# Fitting a nanobody to the protein component of ribonuclease P

A leucine in a loop near the target's N-terminus was the most distinctive residue of this site, with side chains from all three nanobody CDRs and the framework gathered around it. The target was the ribonuclease P protein component of Geothermobacter hydrogeniphilus. All structures and binding outcomes here were computed, with no affinity measurements behind them.

Target sequence: MTESLVGRRGQTFPAAHRLKNRQDFLQCKKMGRKVHTSHFLIFIEQHQRPGPSRLGLTVSRKVGNAVVRNRVKRLVREFFRTRYHQLAANCSYSVIAKRNAGEIEFEDLCCQLQVILKQ

Starting nanobody: QVQLQESGGGLVQAGGSLRLSCAASGRTSGILEMGWFRQAPGTEREFVAAIDVFSLVIYYADSVKGRFTISIDKAKNTVYLQMNSLKPEDTAVYYCAALAMLRSGRTRKYWGQGTQVTVSS

Structure prediction before any mutation:
């Protein structure tokens, strides 16, 4: 849940822009090109058919306990809350937190994830 | 800990202009949004304008669209509110607000002390 100065007006990115199932994640990993940052591994699959950008997030048990994982999820979701429209259309993005992501600060996260946004 | 300091308030005739400034200090690296609220006597504090510090997405209350412009100087951690075509209805105490990400990943709102804007007819 992400809060804004203008209230909680459904400020998460829309469901139409989310990777929805396990097959989508697996295909993105299999078919997508790989982008590494210090704390994330990102797969980007370009589709032949037109469609909105879609994004999925994986924070596994290797990152930490539930409190740590939920923190990382909140930070990544906050980054994309107002930026999902800057992801390329016809692409799926699978963002995977690396083992060391548990202590990431939001400013560092922003610098790392900015690289996948179109200019 | 984020501290906010407003300036630029005052008395102006209807149709005039004022520019408000709000400088943020302290732990500013976690600031996600900055903006302005206002409160007239006997009313609830109301939203005026806000800007997302990283994406630069801007929001305005309907009552101020076209007359007020919010902007940010990231290097100075300062947000501005240019208020044009002022009306007596704009008379209020204007508060700077910041939404900041805590180390926990949760968010917190911070407020300035307010600056008075008075628009005479």
């Amino acid at each position: 849940m992400t809060e804004s100065l203008v209230g909680r007006r459904g400020q998460t990115f829309p469901a139409a822009h989310r990777l929805k199932n396990r097959q989508d994640f697996l295909q993105c990993k299999k078919m997508g090109r790989k982008v590494h940052t210090s704390h994330f591994l990102i797969f980007i699959e370009q589709h032949q058919r037109p469609g909105p950008s879609r994004l999925g997030l994986t924070v596994s048990r290797k990152v930490g306990n539930a409190v740590v994982r939920n923190r990382v999820k909140r930070l990544v979701r906050e980054f994309f809350r107002t930026r999902y429209h800057q992801l390329a259309a016809n692409c799926s993005y699978s963002v995977i937190a690396k083992r060391n992501a548990g202590e990431i600060e939001f400013e560092d996260l922003c610098c790392q994830l900015q690289v996948i946004l179109k200019q | 800990q984020v501290q906010l300091q407003e300036s630029g308030g005052g008395l102006v005739q209807a149709g005039g202009s004022l520019r408000l400034s709000c400088a943020a200090s302290g732990r500013t690296s976690g600031i996600l949004e900055m903006g302005w609220f206002r409160q007239a006597p006997g009313t609830e504090r109301e939203f005026v304008a806000a800007i997302d510090v990283f994406s630069l997405v801007i929001y305005y209350a309907d009552s101020v669209k076209g007359r007020f412009t919010i902007s940010i100087d990231k290097a100075k951690n300062t947000v501005y509110l240019q208020m044009n075509s002022l009306k007596p209805e704009d008379t209020a105490v204007y508060y700077c607000a910041a939404l900041a990400m805590l180390r926990s990943g949760r968010t917190r709102k911070y407020w300035g002390q307010g600056t008075q804007v008075t628009v005479s007819s």

Numbering ran sequentially along each chain, without an antibody scheme. The leucine was target L5, and the rest of the site included helices bearing target R71, R74, E78, R81, T82 and F106. Every change was made in the binder, and each variant was compared with the reference, the best design up to that point.

## Variant 1

CDR2 was changed from S to G at position 55, where serine had hydrogen-bonded to target T82. This was predicted to improve binding, and the variant became the reference. Glycine made no steady contact, and binder L32 and M101 lost some packing. However, binder S29 now packed against target E105 and formed backbone-to-backbone hydrogen bonds with target F106 and E107. Glycine's flexibility may have let the loops settle differently.

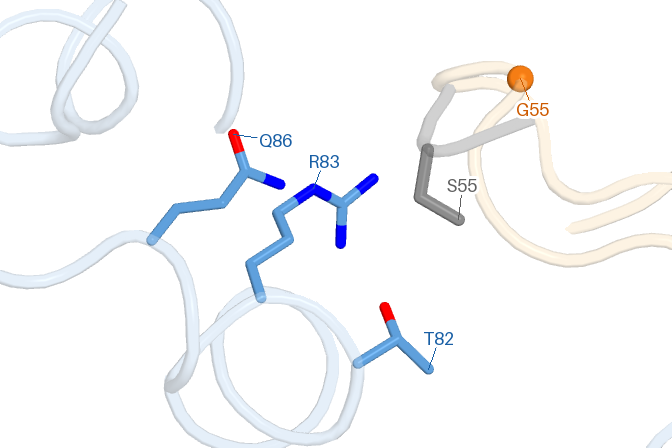
S to G at position 55 near target T82, R83 and Q86, with the old side chain gray, the new one orange and target residues blue. Throughout, dashed lines are the polar contacts of just the one model drawn; the description keeps to bonds found in a majority of the models.

## Variant 2

This variant combined G to R at position 30, Y to R at position 59 and K to L at position 109. The old residues had, respectively, grazed target E105, packed against target V6 and packed against target L5. Binding was predicted to be severely impaired, and the model could not place the nanobody reliably. No single change could be blamed.

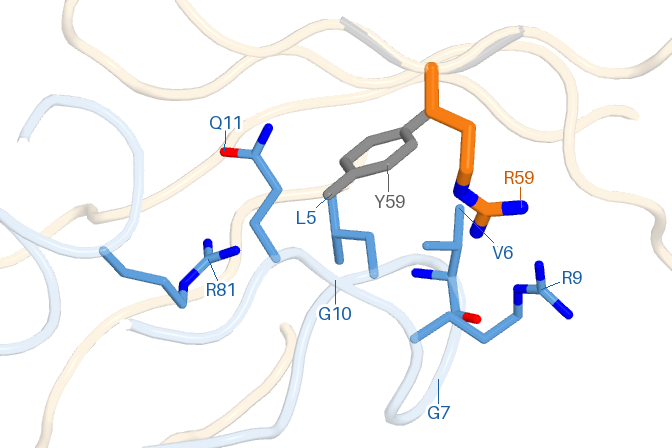
Y to R at position 59, laid onto the reference pose near target V6, R9 and R81.

## Variant 3

In CDR3, G to D at position 105 replaced a glycine whose backbone hydrogen-bonded to target R74. The change was predicted to be strongly deleterious, leaving no dependable pose. An acid might seem suited to an arginine-rich patch, but the loop probably needed glycine's small size or backbone freedom more.

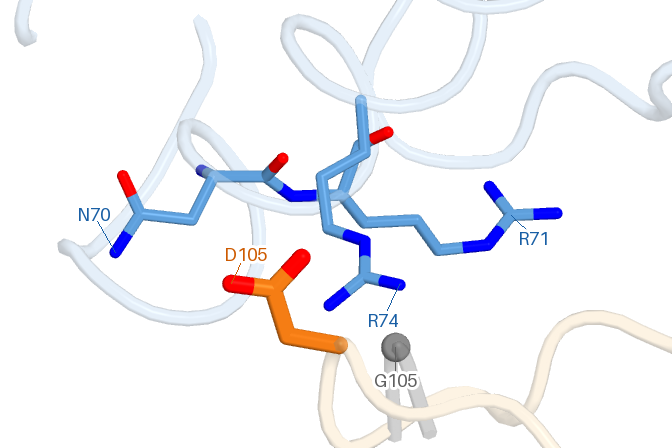
G to D at position 105, beside target N70, R71 and R74.

## Variant 4

M to L at position 101 altered a CDR3 side chain resting against target R74 and L75. By the model, this variant was far less likely to bind, and its placement was uncertain. Both residues are hydrophobic, so shape was the likely issue: branched leucine may not fit where slender, flexible methionine did.

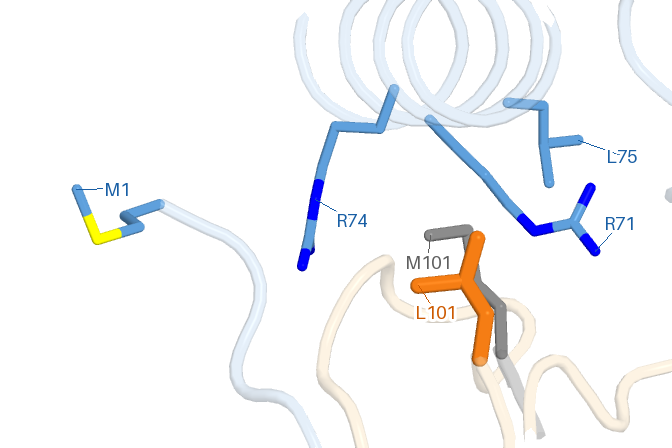
M to L at position 101, with target R71, R74 and L75.

## Variant 5

Next came G to Q at position 105, again at the backbone hydrogen bond to target R74. It was predicted to impair binding greatly, with no trustworthy complex emerging. Glutamine is uncharged, so aspartate's charge was unlikely to be the whole explanation for variant 3.

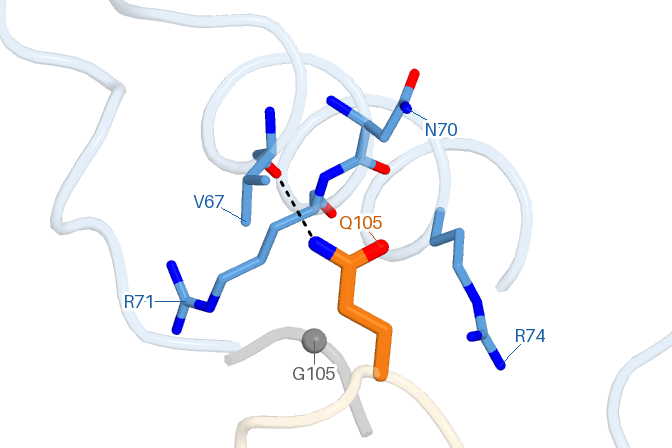
G to Q at position 105, near target V67, R71 and R74.

## Variant 6

The changes were I to F at position 31, L to I at position 99 and L to A at position 102. Binder I31 had brushed target F106, L99 had packed against target S4 and L5, and the backbone of L102 had hydrogen-bonded to target R71. Together they were predicted to be highly deleterious. Without a reliable pose, the cause remained open.

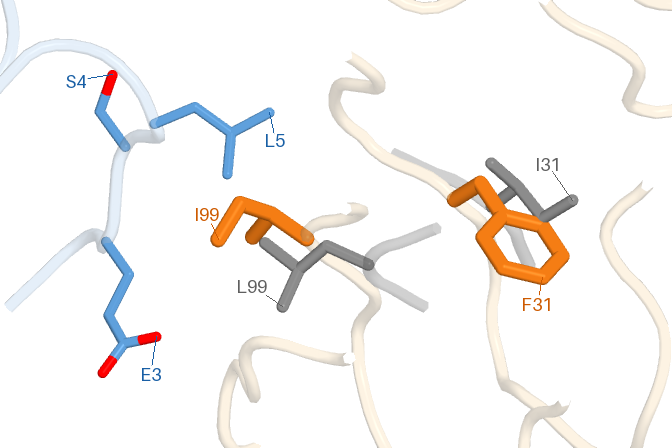
L to I at position 99 and I to F at position 31, with target E3, S4 and L5.

## Variant 7

G to N at position 35 added a side chain where CDR1 lightly touched target L5. The model judged binding much less likely and settled on no clear pose. A polar amide may have crowded the hydrophobic space that received the leucine.

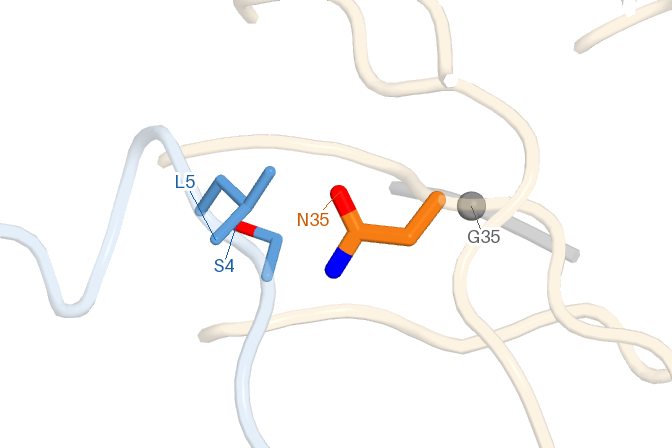
G to N at position 35, beside target S4 and L5.

## Variant 8

R to L at position 103 removed a CDR3 arginine that formed a salt bridge with target E103. This was predicted to be neutral, and the reference stayed. Leucine only skimmed target R71 and E105, while binder E33 gained a salt bridge with target R9 and binder L99 packed against target E3. The original bridge seemed dispensable, or these gains offset its loss.

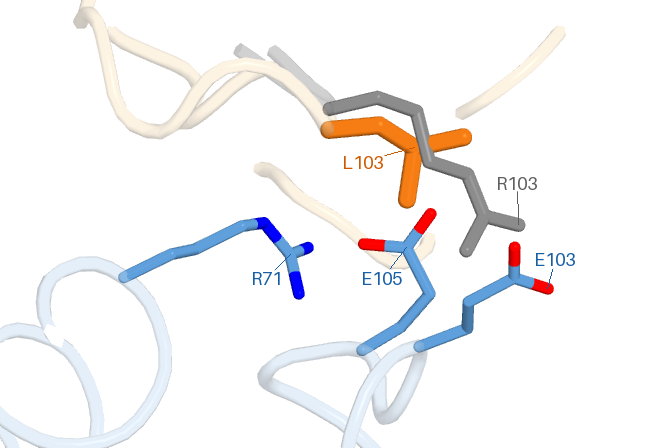
R to L at position 103, with target R71, E103 and E105.

## Variant 9

This variant joined R to N at position 27, F to E at position 54 and M to V at position 101. Binder R27 had paired with target E105 while lying near the like-charged target R71. Binder F54 had packed against target R83 and C110, and M101 against target R74 and L75. The set was predicted to impair binding severely and gave no credible pose. Losing methionine might have sufficed, given variant 4, but the effects were not separable.

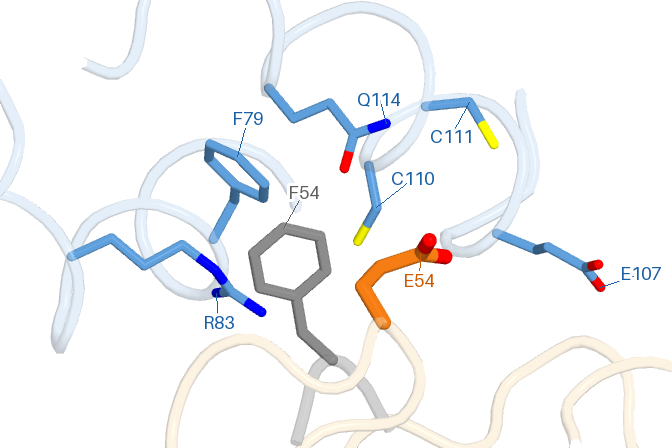
F to E at position 54, near target R83, E107 and C110.

## Variant 10

In CDR1, T to D at position 28 changed a residue with no steady target contact. The variant was far less likely to bind, by the model, and lacked a dependable pose. The contacts did not explain this, although repulsion from nearby target E107 was possible.

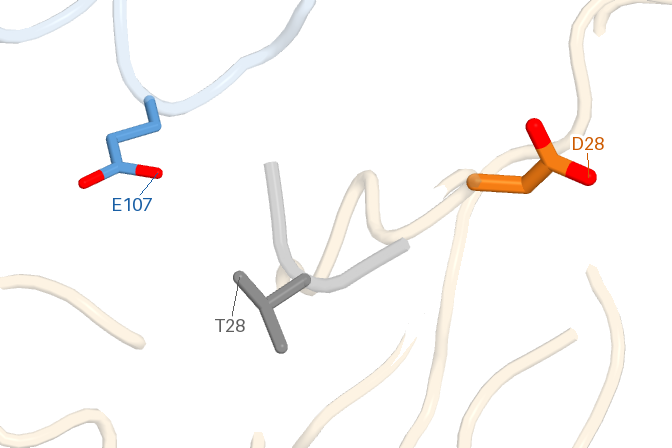
T to D at position 28, laid onto the reference pose near target E107.

## Variant 11

G to F at position 30 put a ring where glycine had grazed target E105. The prediction was strongly deleterious, with no convincing placement. Bulk here may have disturbed the backbone pairing of neighboring binder S29.

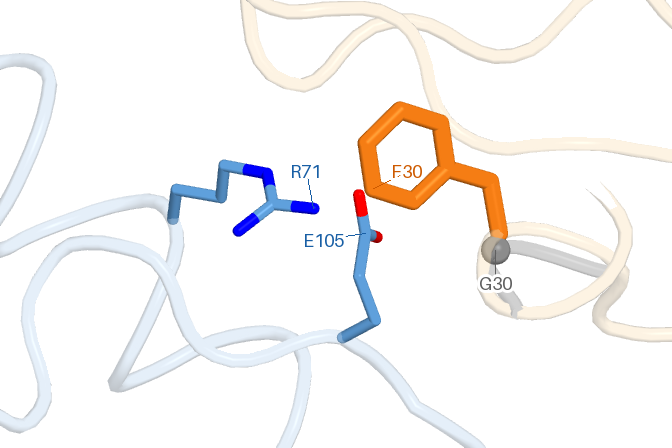
G to F at position 30, laid onto the reference pose near target R71 and E105.

## Variant 12

G to S at position 30 altered the same light contact with target E105. It was predicted to be beneficial and was carried into the reference. Serine still only grazed that residue, and binder E33 moved near the like-charged target E78, so the contacts did not explain the gain. A small side chain may have steadied the loop where larger ones could not fit.

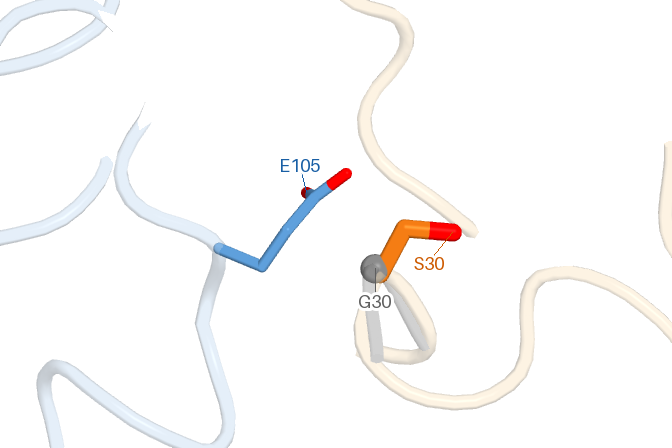
G to S at position 30, beside target E105.

## Variant 13

The changes were V to S at position 57, Y to W at position 59 and T to K at position 107. Binder V57 had packed against target T82, Y59 had packed against target V6 and R9, and T107 had hydrogen-bonded to target E3. Predicted binding was essentially unchanged, so the reference stood. Serine hydrogen-bonded to the backbone of target T82, and tryptophan packed against target V6 and T82. Lysine formed salt bridges with target E3 and E78 but approached target R81, whose repulsion may have offset them.

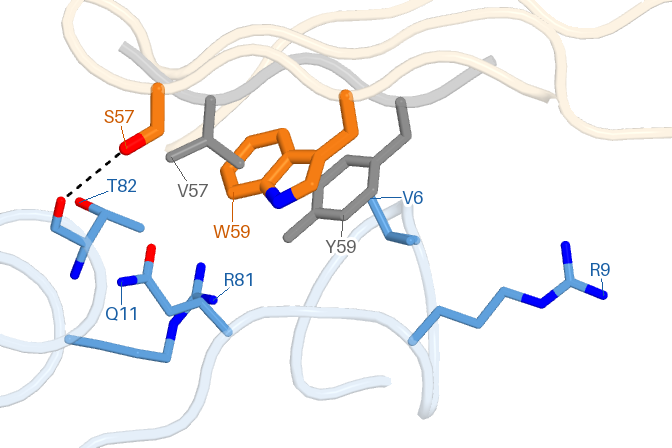
Y to W at position 59 and V to S at position 57, with target V6, R9 and T82.

## Variant 14

V to A at position 57 accompanied M to L at position 101 and R to P at position 103. The old residues had packed against target T82, packed against target R74 and L75, and formed a salt bridge with target E105, respectively. Binding was predicted to be greatly impaired, with no reliable pose. The leucine had been damaging alone, and its companions did not rescue it.

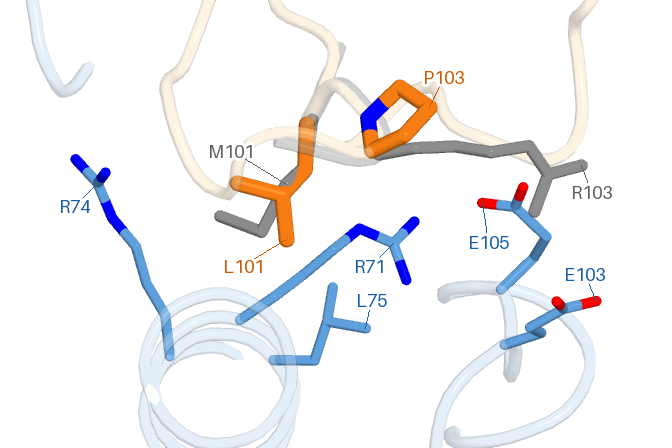
M to L at position 101 and R to P at position 103, near target R74, L75 and E105.

## Variant 15

CDR3 received L to E at position 102, R to K at position 103 and G to W at position 105. The backbones of binder L102 and G105 had hydrogen-bonded to target R71 and R74, while binder R103 had paired with target E105. The model found this variant much less likely to bind and could not position it confidently. Tryptophan was a plausible suspect, given earlier replacements of that glycine, but was not tested alone.

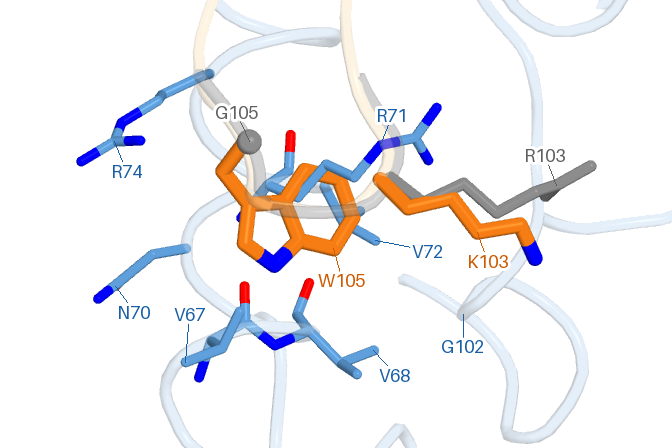
G to W at position 105 and R to K at position 103, laid onto the reference pose near target V67, R71 and R74.

## Variant 16

This variant carried I to F at position 31, L to M at position 99 and G to A at position 105. The original residues had brushed target F106, packed against target S4 and L5, and made the backbone hydrogen bond to target R74, respectively. The combination was predicted to be deleterious, though a pose survived. Phenylalanine still only brushed target F106, methionine additionally reached target E3, and alanine kept the hydrogen bond while packing against target R71. Binder L56 lost its packing against target R83. Even alanine may have strained CDR3, but its share was unknown.

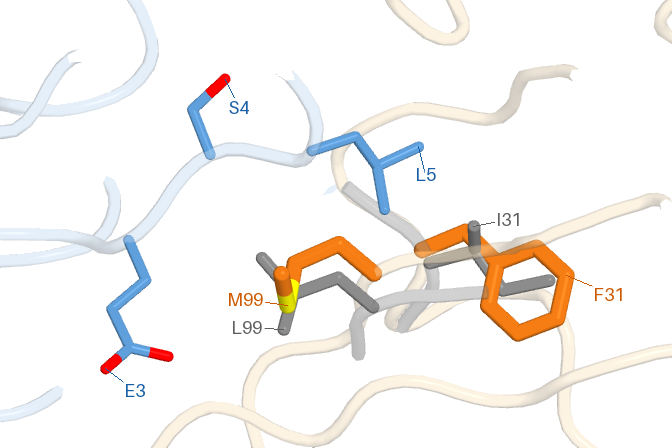
L to M at position 99 and I to F at position 31, with target E3, S4 and L5.

## Variant 17

T to K at position 107, where threonine hydrogen-bonded to target E3, was now tested alone. It was predicted to be neutral and was not kept. Lysine formed salt bridges with target E3 and E78, while binder F37 lost its packing against target L5. That loss, or the cost of stripping water from charged groups, may have cancelled the benefit.

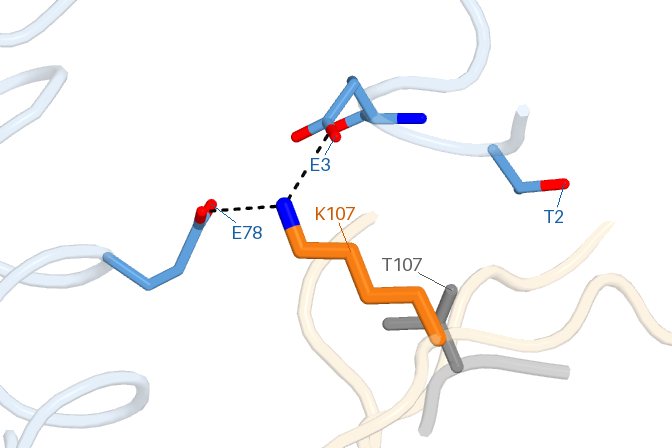
T to K at position 107, with target T2, E3 and E78.

## Variant 18

The changes were Y to E at position 59, A to L at position 98 and K to V at position 109. Binder Y59 had packed against target V6 and R9, A98 had grazed target L5, and K109 had packed against it. The set was predicted to impair binding. Glutamate kept only target V6, leucine made no steady contact, and valine retained target L5. Reduced packing on this loop may have contributed.

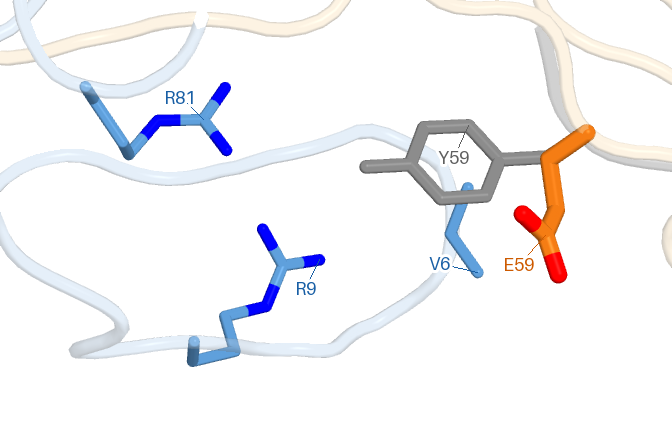
Y to E at position 59, near target V6, R9 and R81.

## Variant 19

L to I at position 56 was combined with V to S at position 57 and T to K at position 107. The old residues had packed against target R83, packed against target T82 and hydrogen-bonded to target E3, respectively. By the model, this variant was more likely to bind, and it became the reference. Isoleucine and serine kept their predecessors' partners, while lysine hydrogen-bonded to the backbone of target E3 and paired with target E78. Binder L32, F54 and Y59 gained packing against target E78, E107 and G10, respectively. Lysine alone had been neutral, suggesting that the CDR2 changes mattered, separately or in combination with it.

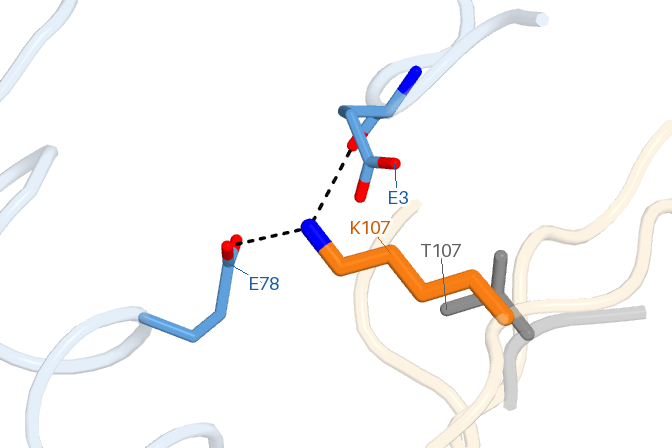
T to K at position 107, with target E3 and E78.

## The resulting design

Variant 19 was the best overall, differing from the start by binder S30, G55, I56, S57 and K107. It was predicted to be far more likely to bind than the starting nanobody, with a moderately confident interface.

Final sequence: QVQLQESGGGLVQAGGSLRLSCAASGRTSSILEMGWFRQAPGTEREFVAAIDVFGISIYYADSVKGRFTISIDKAKNTVYLQMNSLKPEDTAVYYCAALAMLRSGRKRKYWGQGTQVTVSS

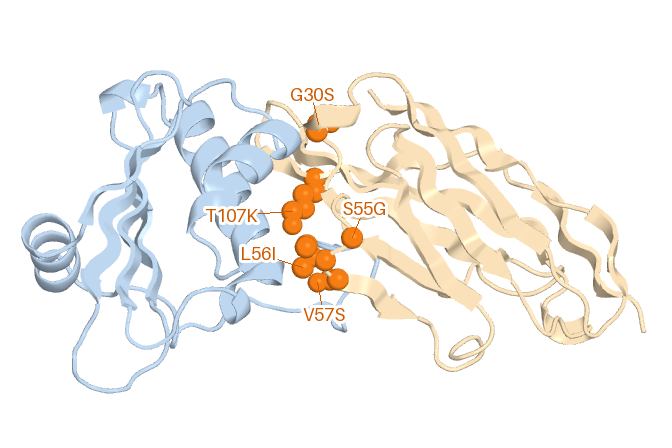
The final complex, with the target pale blue, the binder pale orange and side chains that differ from the start as orange spheres.

## What this target wanted from a binder

The predictions favored a largely hydrophobic cradle for target L5 and V6, supplied by binder F47, A50, Y59, A97 and L99, with glycine at position 35. Binder E33 added hydrogen bonds to that loop and a salt bridge with target R81. Against target R71, R74 and L75, they favored methionine at binder position 101 and glycine at 105, with backbone hydrogen bonds from positions 102 and 105.

Near target F106, the favored arrangement had backbone pairing from binder S29, a small serine at position 30, and hydrophobic L32, V53 and F54 against the helix. CDR2 fared best with glycine at 55, and with I56 and S57 in the company of K107. Salt bridges from binder positions 103 and 107 mattered little on their own.

The predictions argued against bulk at binder position 30, aspartate at 28, asparagine at 35, leucine at 101 and replacing the glycine at 105.